# Substitutions in a nanobody designed against a bacterial monooxygenase

The starting design is a 125-residue nanobody that sits against a bacterial monooxygenase mainly through CDR2, with CDR3 and a little framework at the edges.

Target sequence: MTEGPTLLIFDFPARPPGGPEQVAALRALAKDIAAEPGLLWKIWTESAEEKRAGGVYLFRSRAAAEAYHARHAARLAKAGITEIEATYRDVNETLSRVTRAPLG

Starting nanobody: AVQLQASGGGFVQPGGSLRLSCAASGFTSSLVATGWFRQAPGKEREFVSAISMLYLMPQYADSVKGRFTISRDNSKNTVYLQMNSLRAEDTATYYCAALSDSESSIYDPNDYNYWGQGTQVTVSS

The predicted pose of the binder on its target:
Amino acid sequence: MTEGPTLLIFDFPARPPGGPEQVAALRALAKDIAAEPGLLWKIWTESAEEKRAGGVYLFRSRAAAEAYHARHAARLAKAGITEIEATYRDVNETLSRVTRAPLG
Amino acid sequence: AVQLQASGGGFVQPGGSLRLSCAASGFTSSLVATGWFRQAPGKEREFVSAISMLYLMPQYADSVKGRFTISRDNSKNTVYLQMNSLRAEDTATYYCAALSDSESSIYDPNDYNYWGQGTQVTVSS
Repeated sequence: MTEGPTLLIFDFPARPPGGPEQVAALRALAKDIAAEPGLLWKIWTESAEEKRAGGVYLFRSRAAAEAYHARHAARLAKAGITEIEATYRDVNETLSRVTRAPLG
Repeated sequence: AVQLQASGGGFVQPGGSLRLSCAASGFTSSLVATGWFRQAPGKEREFVSAISMLYLMPQYADSVKGRFTISRDNSKNTVYLQMNSLRAEDTATYYCAALSDSESSIYDPNDYNYWGQGTQVTVSS
């Protein structure tokens, strides 16, 4: 299957970070995510005003993004986060490189 | 090791309120969630409420939603359970528990690594 880079966007209800123990837990999660097969990068997103958290992920392929989606959604559900909005987008590589997107 | 100290139980009339406290001490940096469970005589221990260090979203059993509120004081390593509009069916021993495995469920008492002593809540009929 010849798939180009895939953008995955997560958005879900969450409270803003509250203290050092939460920061430590999120840093541990970030280290795990950094080792995800096929992940090029993640931008962690948050909105205190809307009480949302999430991320924008670039994966090398749709398949890698889908495998991560299933695994991470299950992990978040165990922590009580079950209302996850997930959006997939193909990447226009030519135009994105003109604007210096880090596509690897 | 983590030590958990639950307190705040007592006798209360139906419709009354109590606040339970769960103070954690020891090596608490490994904790990923703190929860409250309860057990009535002859019944299995059941989930009441929990708060995960991951995004701090409080969760509640359906039977207590709207009546109970869980909160955390980050500066004291203490989690509280405010119990309002108490009913006879809330009578139970309440246990606080802490979870240290990020791959475990906050809902399952068998996944929790550390348990405090129970504190009795009795709602008189």

Numbering is sequential along each chain and follows no antibody scheme. In CDR2, Y55 lies among target F12, A14, L26, A53 and I81 and makes a main-chain hydrogen bond with target R15. Its neighbours M53, L54, L56, M57 and P58 cover the surrounding surface, while CDR3 runs along target K78, A79 and G80.

Structures and outcomes alike are computed rather than measured, with each effect judged by comparing predicted interfaces. Every step modifies the parent, the best design so far.

## Step 1: M to N at position 53, Y to I at position 55

Predicted affinity is lower with this pair. In the parent, M53 rests against target E21 and Q22 while Y55 occupies its largely nonpolar pocket, but the variant cannot be placed with confidence. Losing the aromatic ring is a plausible cause, though the two substitutions are not separated.

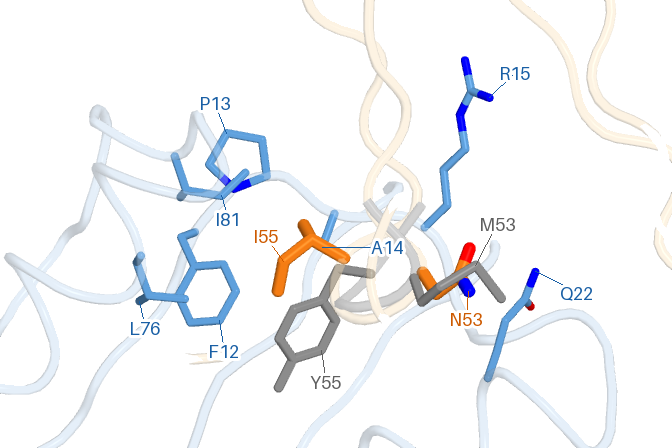
Y to I at position 55 and M to N at position 53, with old side chains gray, new ones orange, and target residues including F12, R15 and Q22 blue. In every panel, a dashed line is a polar contact in that particular model; the text goes by what most predictions agree on, which may be fewer bonds.

## Step 2: Y to L at position 55, S to Y at position 105

These substitutions lower predicted affinity and leave the binding mode uncertain. Leucine, like isoleucine, is hydrophobic but lacks the reach and flat face of Y55. The parent's S105 only grazes target K78, and a bulky ring there may carry its own cost.

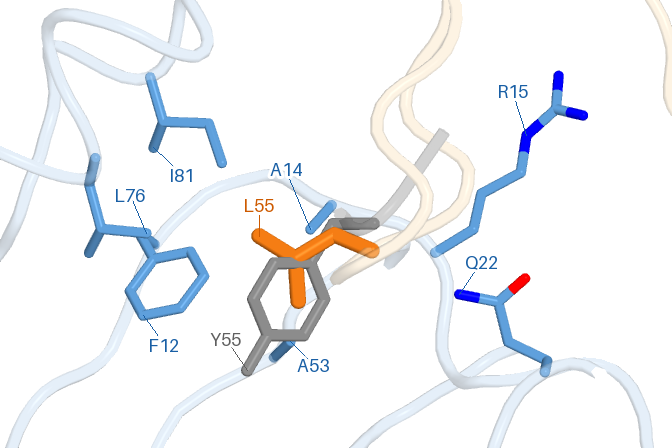
Y to L at position 55, among target F12, A14, A53 and I81.

## Step 3: E to Y at position 103

Tyrosine here gives lower predicted affinity. The parent's E103 has a backbone hydrogen bond with target K78, and the variant has no reliable placement. With target R75 and K78 nearby, an acid may suit this spot better than a neutral ring.

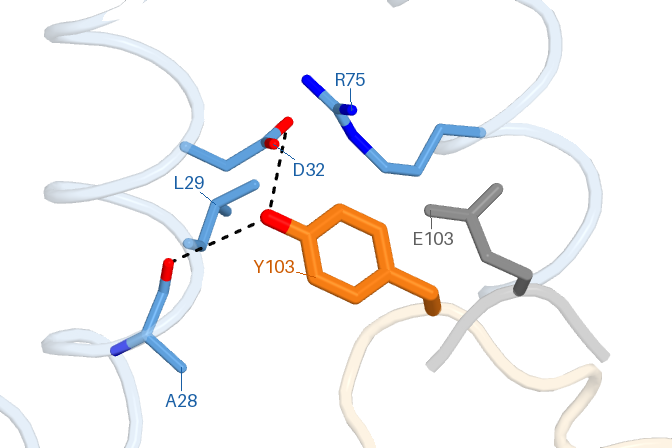
E to Y at position 103, with target A28, L29, D32 and R75.

## Step 4: S to L at position 52, S to D at position 105

Replacing both serines lowers predicted affinity. S52 and S105 only brush target A79 and K78, respectively, and the variant's position is unresolved. Such light contacts explain little, although leucine could crowd CDR2.

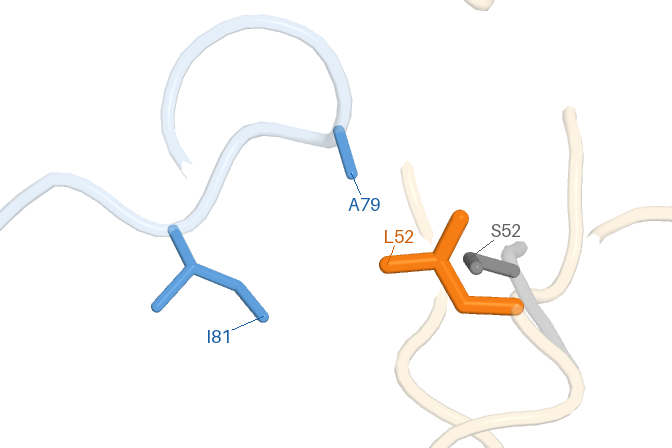
S to L at position 52, beside target A79 and I81.

## Step 5: M to Y at position 53, I to K at position 106

Affinity is predicted to be lower, and no dependable complex emerges. The parent's I106 leans on target A79 and pairs its backbone with target K78. Lysine would bring positive charge to an already basic patch, while tyrosine may fit less easily than the flexible M53.

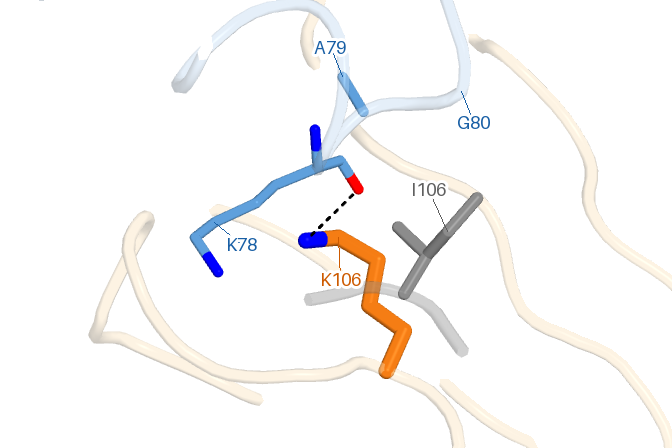
I to K at position 106, alongside target K78, A79 and G80.

## Step 6: L to D at position 56, I to L at position 106

The variant falls below the parent in predicted affinity. L56 lies against target R15 and Q22, so aspartate might have paired with the arginine, but there is no trustworthy arrangement to show it. Changing the branching of I106 could also disturb its fit against target A79.

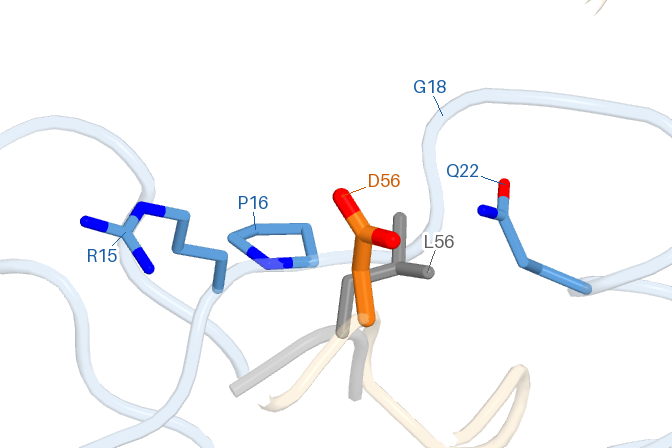
L to D at position 56, with target R15, P16, G18 and Q22.

## Step 7: M to R at position 53, E to R at position 103

Two arginines give lower predicted affinity and an uncertain placement. Repulsion is a reasonable inference at either site: M53 contacts the acidic target E21, and E103 sits by the basic target K78. The starting design remains the parent.

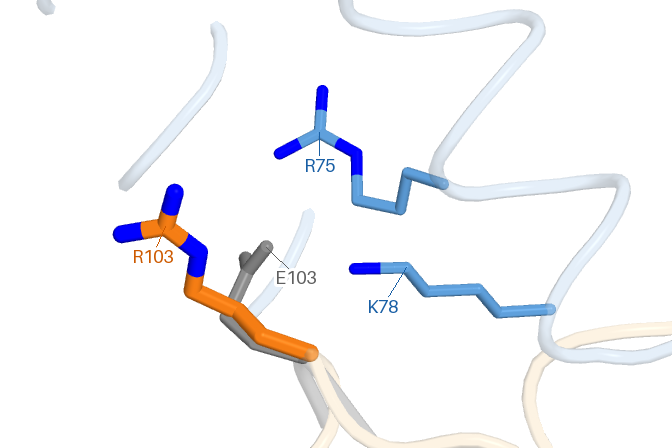
E to R at position 103, with the variant laid onto the parent's pose near target R75 and K78.

## Step 8: S to Y at position 102

Predicted affinity is higher, and this variant becomes the parent. S102 has no consistent contact, whereas Y102 reaches target A28, L29 and R75, probably covering helical surface that serine leaves exposed. Nearby, binder S105 settles against target K78, and binder E103 gains a salt bridge with target R75, though it also approaches the like-charged target D32.

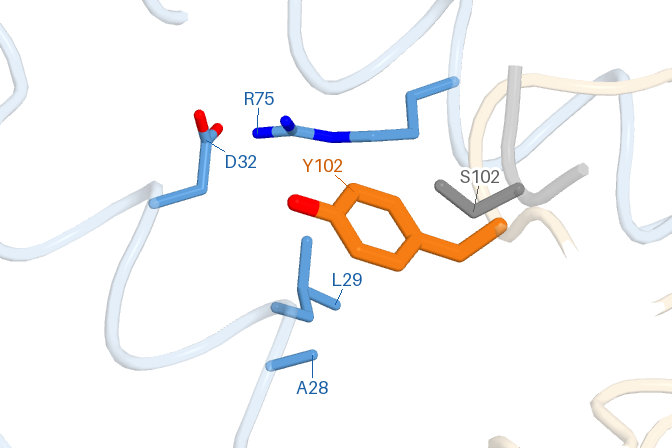
S to Y at position 102, with target A28, L29, D32 and R75.

## Step 9: E to A at position 103, Y to K at position 107

This pair makes predicted affinity far lower, with no convincing complex. Alanine cannot keep the salt bridge from E103 to target R75, and lysine replaces the ring lying over target G80. Both also make CDR3 more positive beside a basic helix, which may compound the loss.

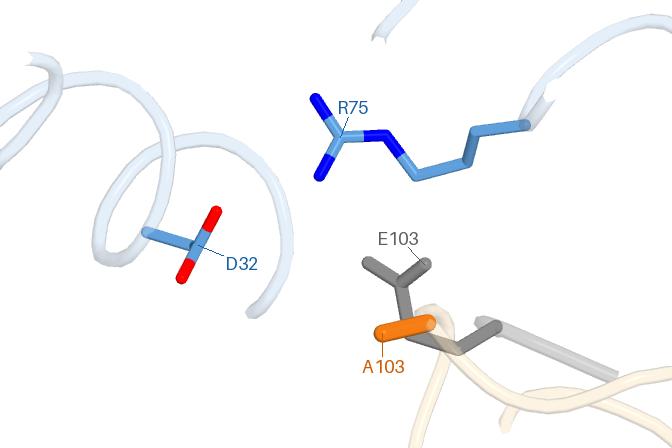
E to A at position 103, near target D32 and R75.

## Step 10: M to L at position 57, E to Q at position 103

Although both are conservative, predicted affinity is lower. M57 sits against target P13 and A14, whereas L57 only skims target P13, G80 and I81. Q103 keeps the backbone hydrogen bond with target K78 and removes the like-charge approach to target D32, but gives up the salt bridge. Either the looser packing or the lost charge pair could be responsible.

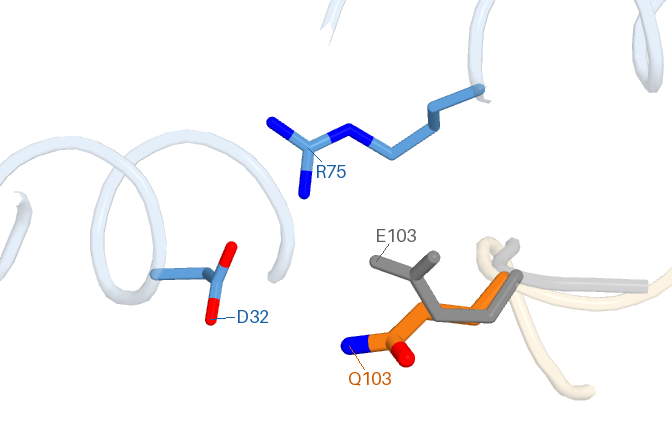
E to Q at position 103, near target D32 and R75.

## Step 11: M to D at position 57

This substitution alone gives far lower predicted affinity, and the nanobody loses its well-defined placement. Target P13 and A14 offer methionine a nonpolar surface. Aspartate there would probably shed water without finding a compensating partner, even with target R15 close by.

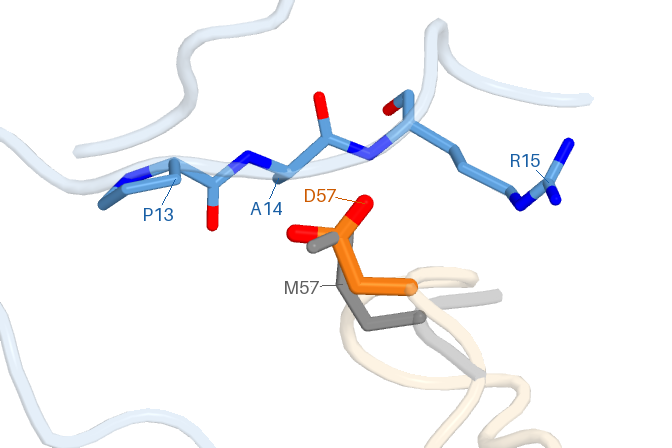
M to D at position 57, beside target P13, A14 and R15.

## Step 12: Y to P at position 102, S to G at position 104

Predicted affinity drops. P102 keeps none of the tyrosine's contacts with target A28, L29 and R75, while G104 grazes target K78 just as serine does. Binder L56 picks up contact with target R15, apparently too little to offset the missing ring.

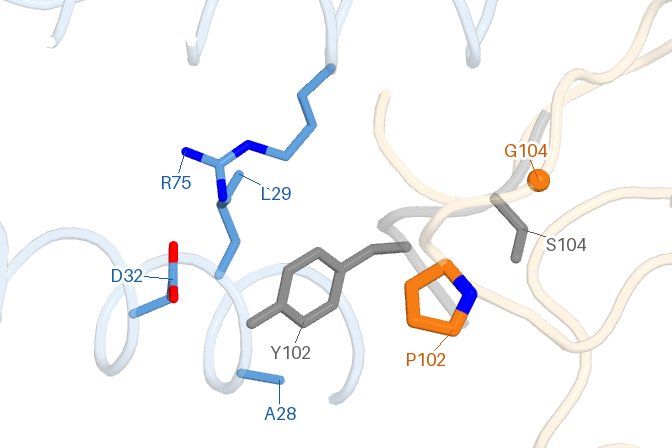
Y to P at position 102 and S to G at position 104, with target A28, L29, D32 and R75.

## Step 13: L to F at position 31, L to D at position 54

The result is far lower predicted affinity and no credible docking. L31 has only a glancing contact with target A25, whereas L54 nestles against target A25 and L26. A charge on that hydrophobic patch seems the likelier problem, but the phenylalanine may contribute.

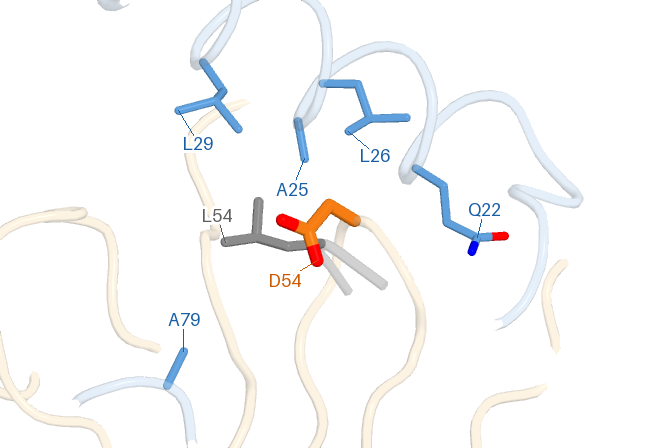
L to D at position 54, with target A25, L26, L29 and A79.

## Step 14: S to E at position 105

Glutamate leaves predicted affinity far lower. S105 lies against target K78, so a salt bridge looks possible, yet the variant cannot be positioned reliably. Tyrosine and aspartate here also belonged to poorer variants, which suggests that a small, neutral side chain fits best.

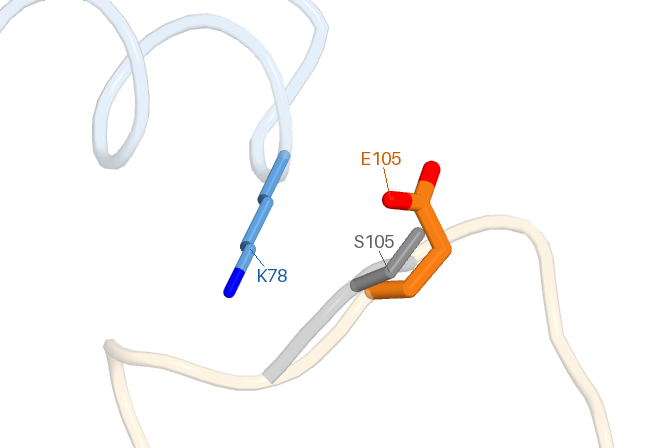
S to E at position 105, beside target K78.

## Step 15: L to I at position 54, L to I at position 56

Predicted affinity is essentially unchanged, and the parent is kept. I54 holds target L26 but loses A25, while I56 holds target Q22 and adds R15. Elsewhere, binder Y102 gains target D32, as binder M53 and Y55 lose target E21 and L26, respectively. These exchanges appear to cancel.

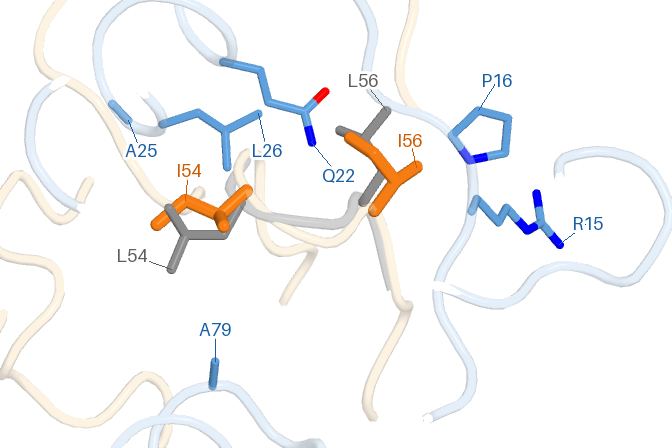
L to I at positions 54 and 56, with target R15, Q22, A25 and L26.

## Step 16: Y to N at position 102, S to M at position 104

Together these lower predicted affinity. N102 merely brushes target R75, and M104 does no more at target K78 than serine. Binder L56 again gains target R15. As with proline, the loss is consistent with position 102 needing a broad side chain to cover target A28 and L29.

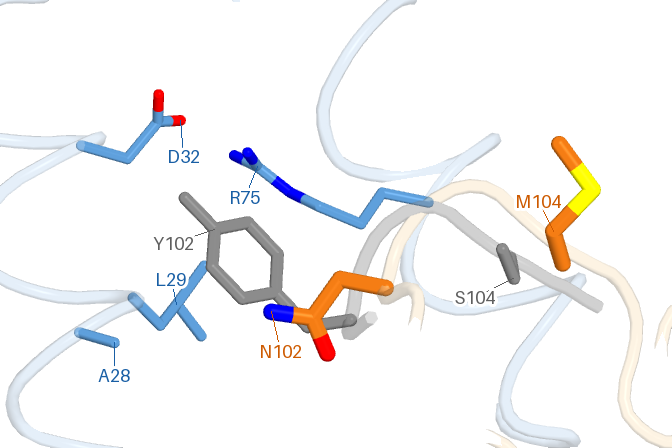
Y to N at position 102 and S to M at position 104, with target A28, L29, D32 and R75.

## Step 17: S to D at position 29, L to G at position 56

The pair gives higher predicted affinity, and both are carried forward. D29 lightly touches target A24 and A25, where serine has no steady contact. G56 trades the leucine's contact with target Q22 for a backbone hydrogen bond with target R15.

Contacts shift across CDR2. Binder I51 now meets target R15, and binder S52 gains a backbone hydrogen bond with it. Target A25 passes from binder L54 to M53, and binder Y55 loses target F12 and A14. Glycine may let the loop settle around the arginine, although its effect is not isolated from that of D29.

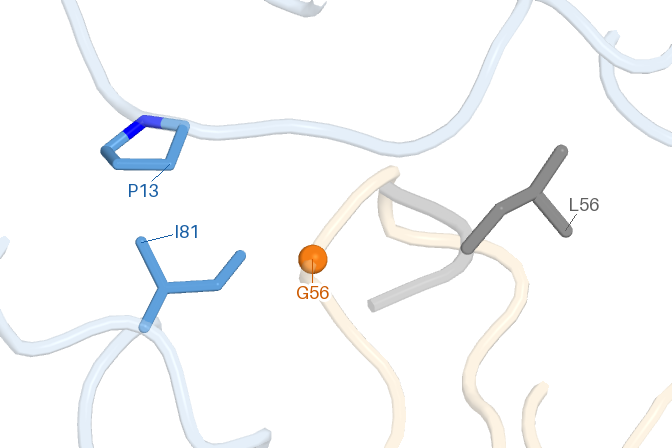
L to G at position 56, with the old binder laid onto the new pose near target P13 and I81.

## Step 18: S to D at position 52

With aspartate here, predicted affinity is far lower and the complex is poorly defined. The parent's S52 engages target R15 through a backbone hydrogen bond, which a charged side chain need not improve. Together with the earlier leucine variant, this suggests little room for anything larger than serine.

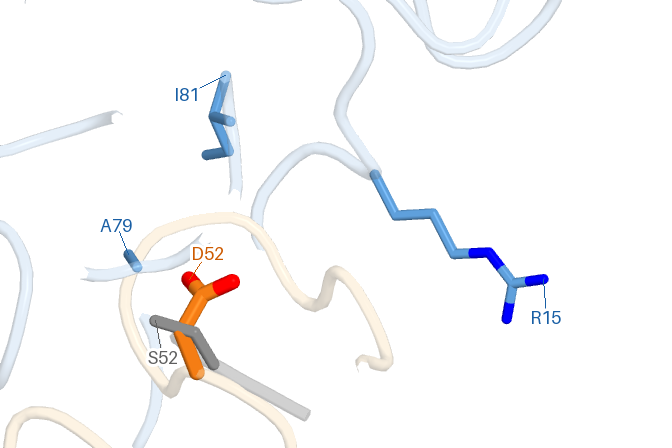
S to D at position 52, with target R15, A79 and I81.

## Step 19: I to E at position 51, S to G at position 104

Predicted affinity rises, and both substitutions are kept. E51 preserves the isoleucine's contact with target R15 and adds a salt bridge, while G104 still only grazes target K78. The new charge pair is the more evident explanation, though glycine could contribute through loop flexibility.

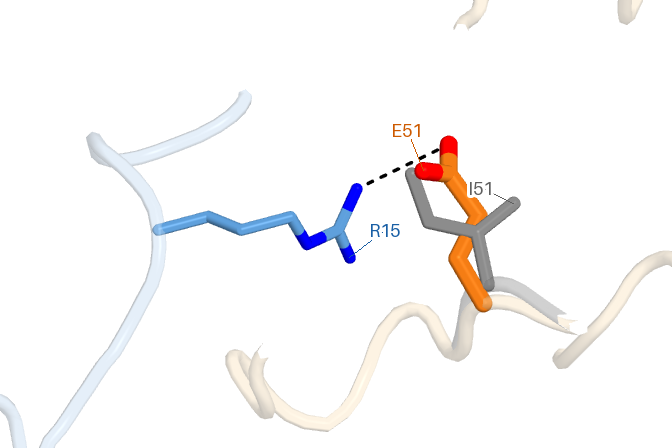
I to E at position 51, beside target R15.

## The resulting design

The step 19 variant is the best overall, with far higher predicted affinity than the start and a confidently modelled interface. It carries D29, E51, G56, Y102 and G104.

Final nanobody: AVQLQASGGGFVQPGGSLRLSCAASGFTDSLVATGWFRQAPGKEREFVSAESMLYGMPQYADSVKGRFTISRDNSKNTVYLQMNSLRAEDTATYYCAALSDYEGSIYDPNDYNYWGQGTQVTVSS

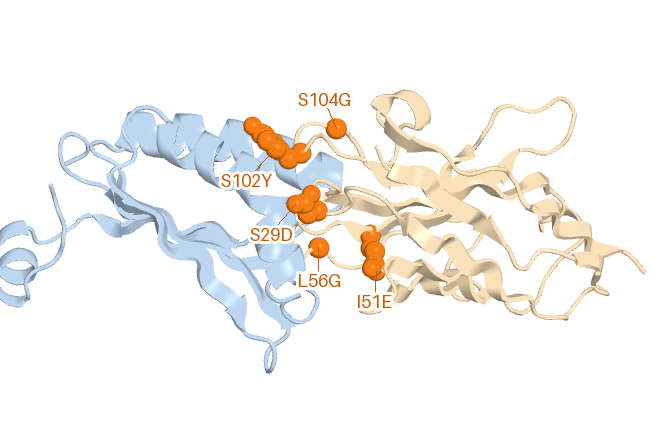
The whole final complex, with the target pale blue, the binder pale orange and side chains that differ from the start as orange spheres.

## What this target wants from a binder

The predictions favor a largely hydrophobic CDR2 built around an aromatic residue at position 55. In the final model, Y55 contacts target A14, Q22, L26, W44, E46 and A53, with hydrogen bonds to target E46 and R15. It is best flanked by methionines at 53 and 57 and an aliphatic side chain at 54. Target R15 is a focus for polar contacts, served by glutamate at binder position 51 and backbone hydrogen bonds involving the small S52 and G56.

In CDR3, the models favor a ring at 102 against target A28 and L29, an acid at 103 for target R75, and a small neutral residue at 105. Binder I106 and Y107 are worth retaining along target K78 to G80.

The predictions argue against shrinking the rings at binder positions 55 and 102, or adding positive charge beside target R75 and K78, though that evidence comes from paired substitutions. They also disfavor acids at binder positions 52, 57 and 105, and probably 54. A nearby arginine or lysine is not reason enough to add an acid, which also needs the room and reach to pair with it.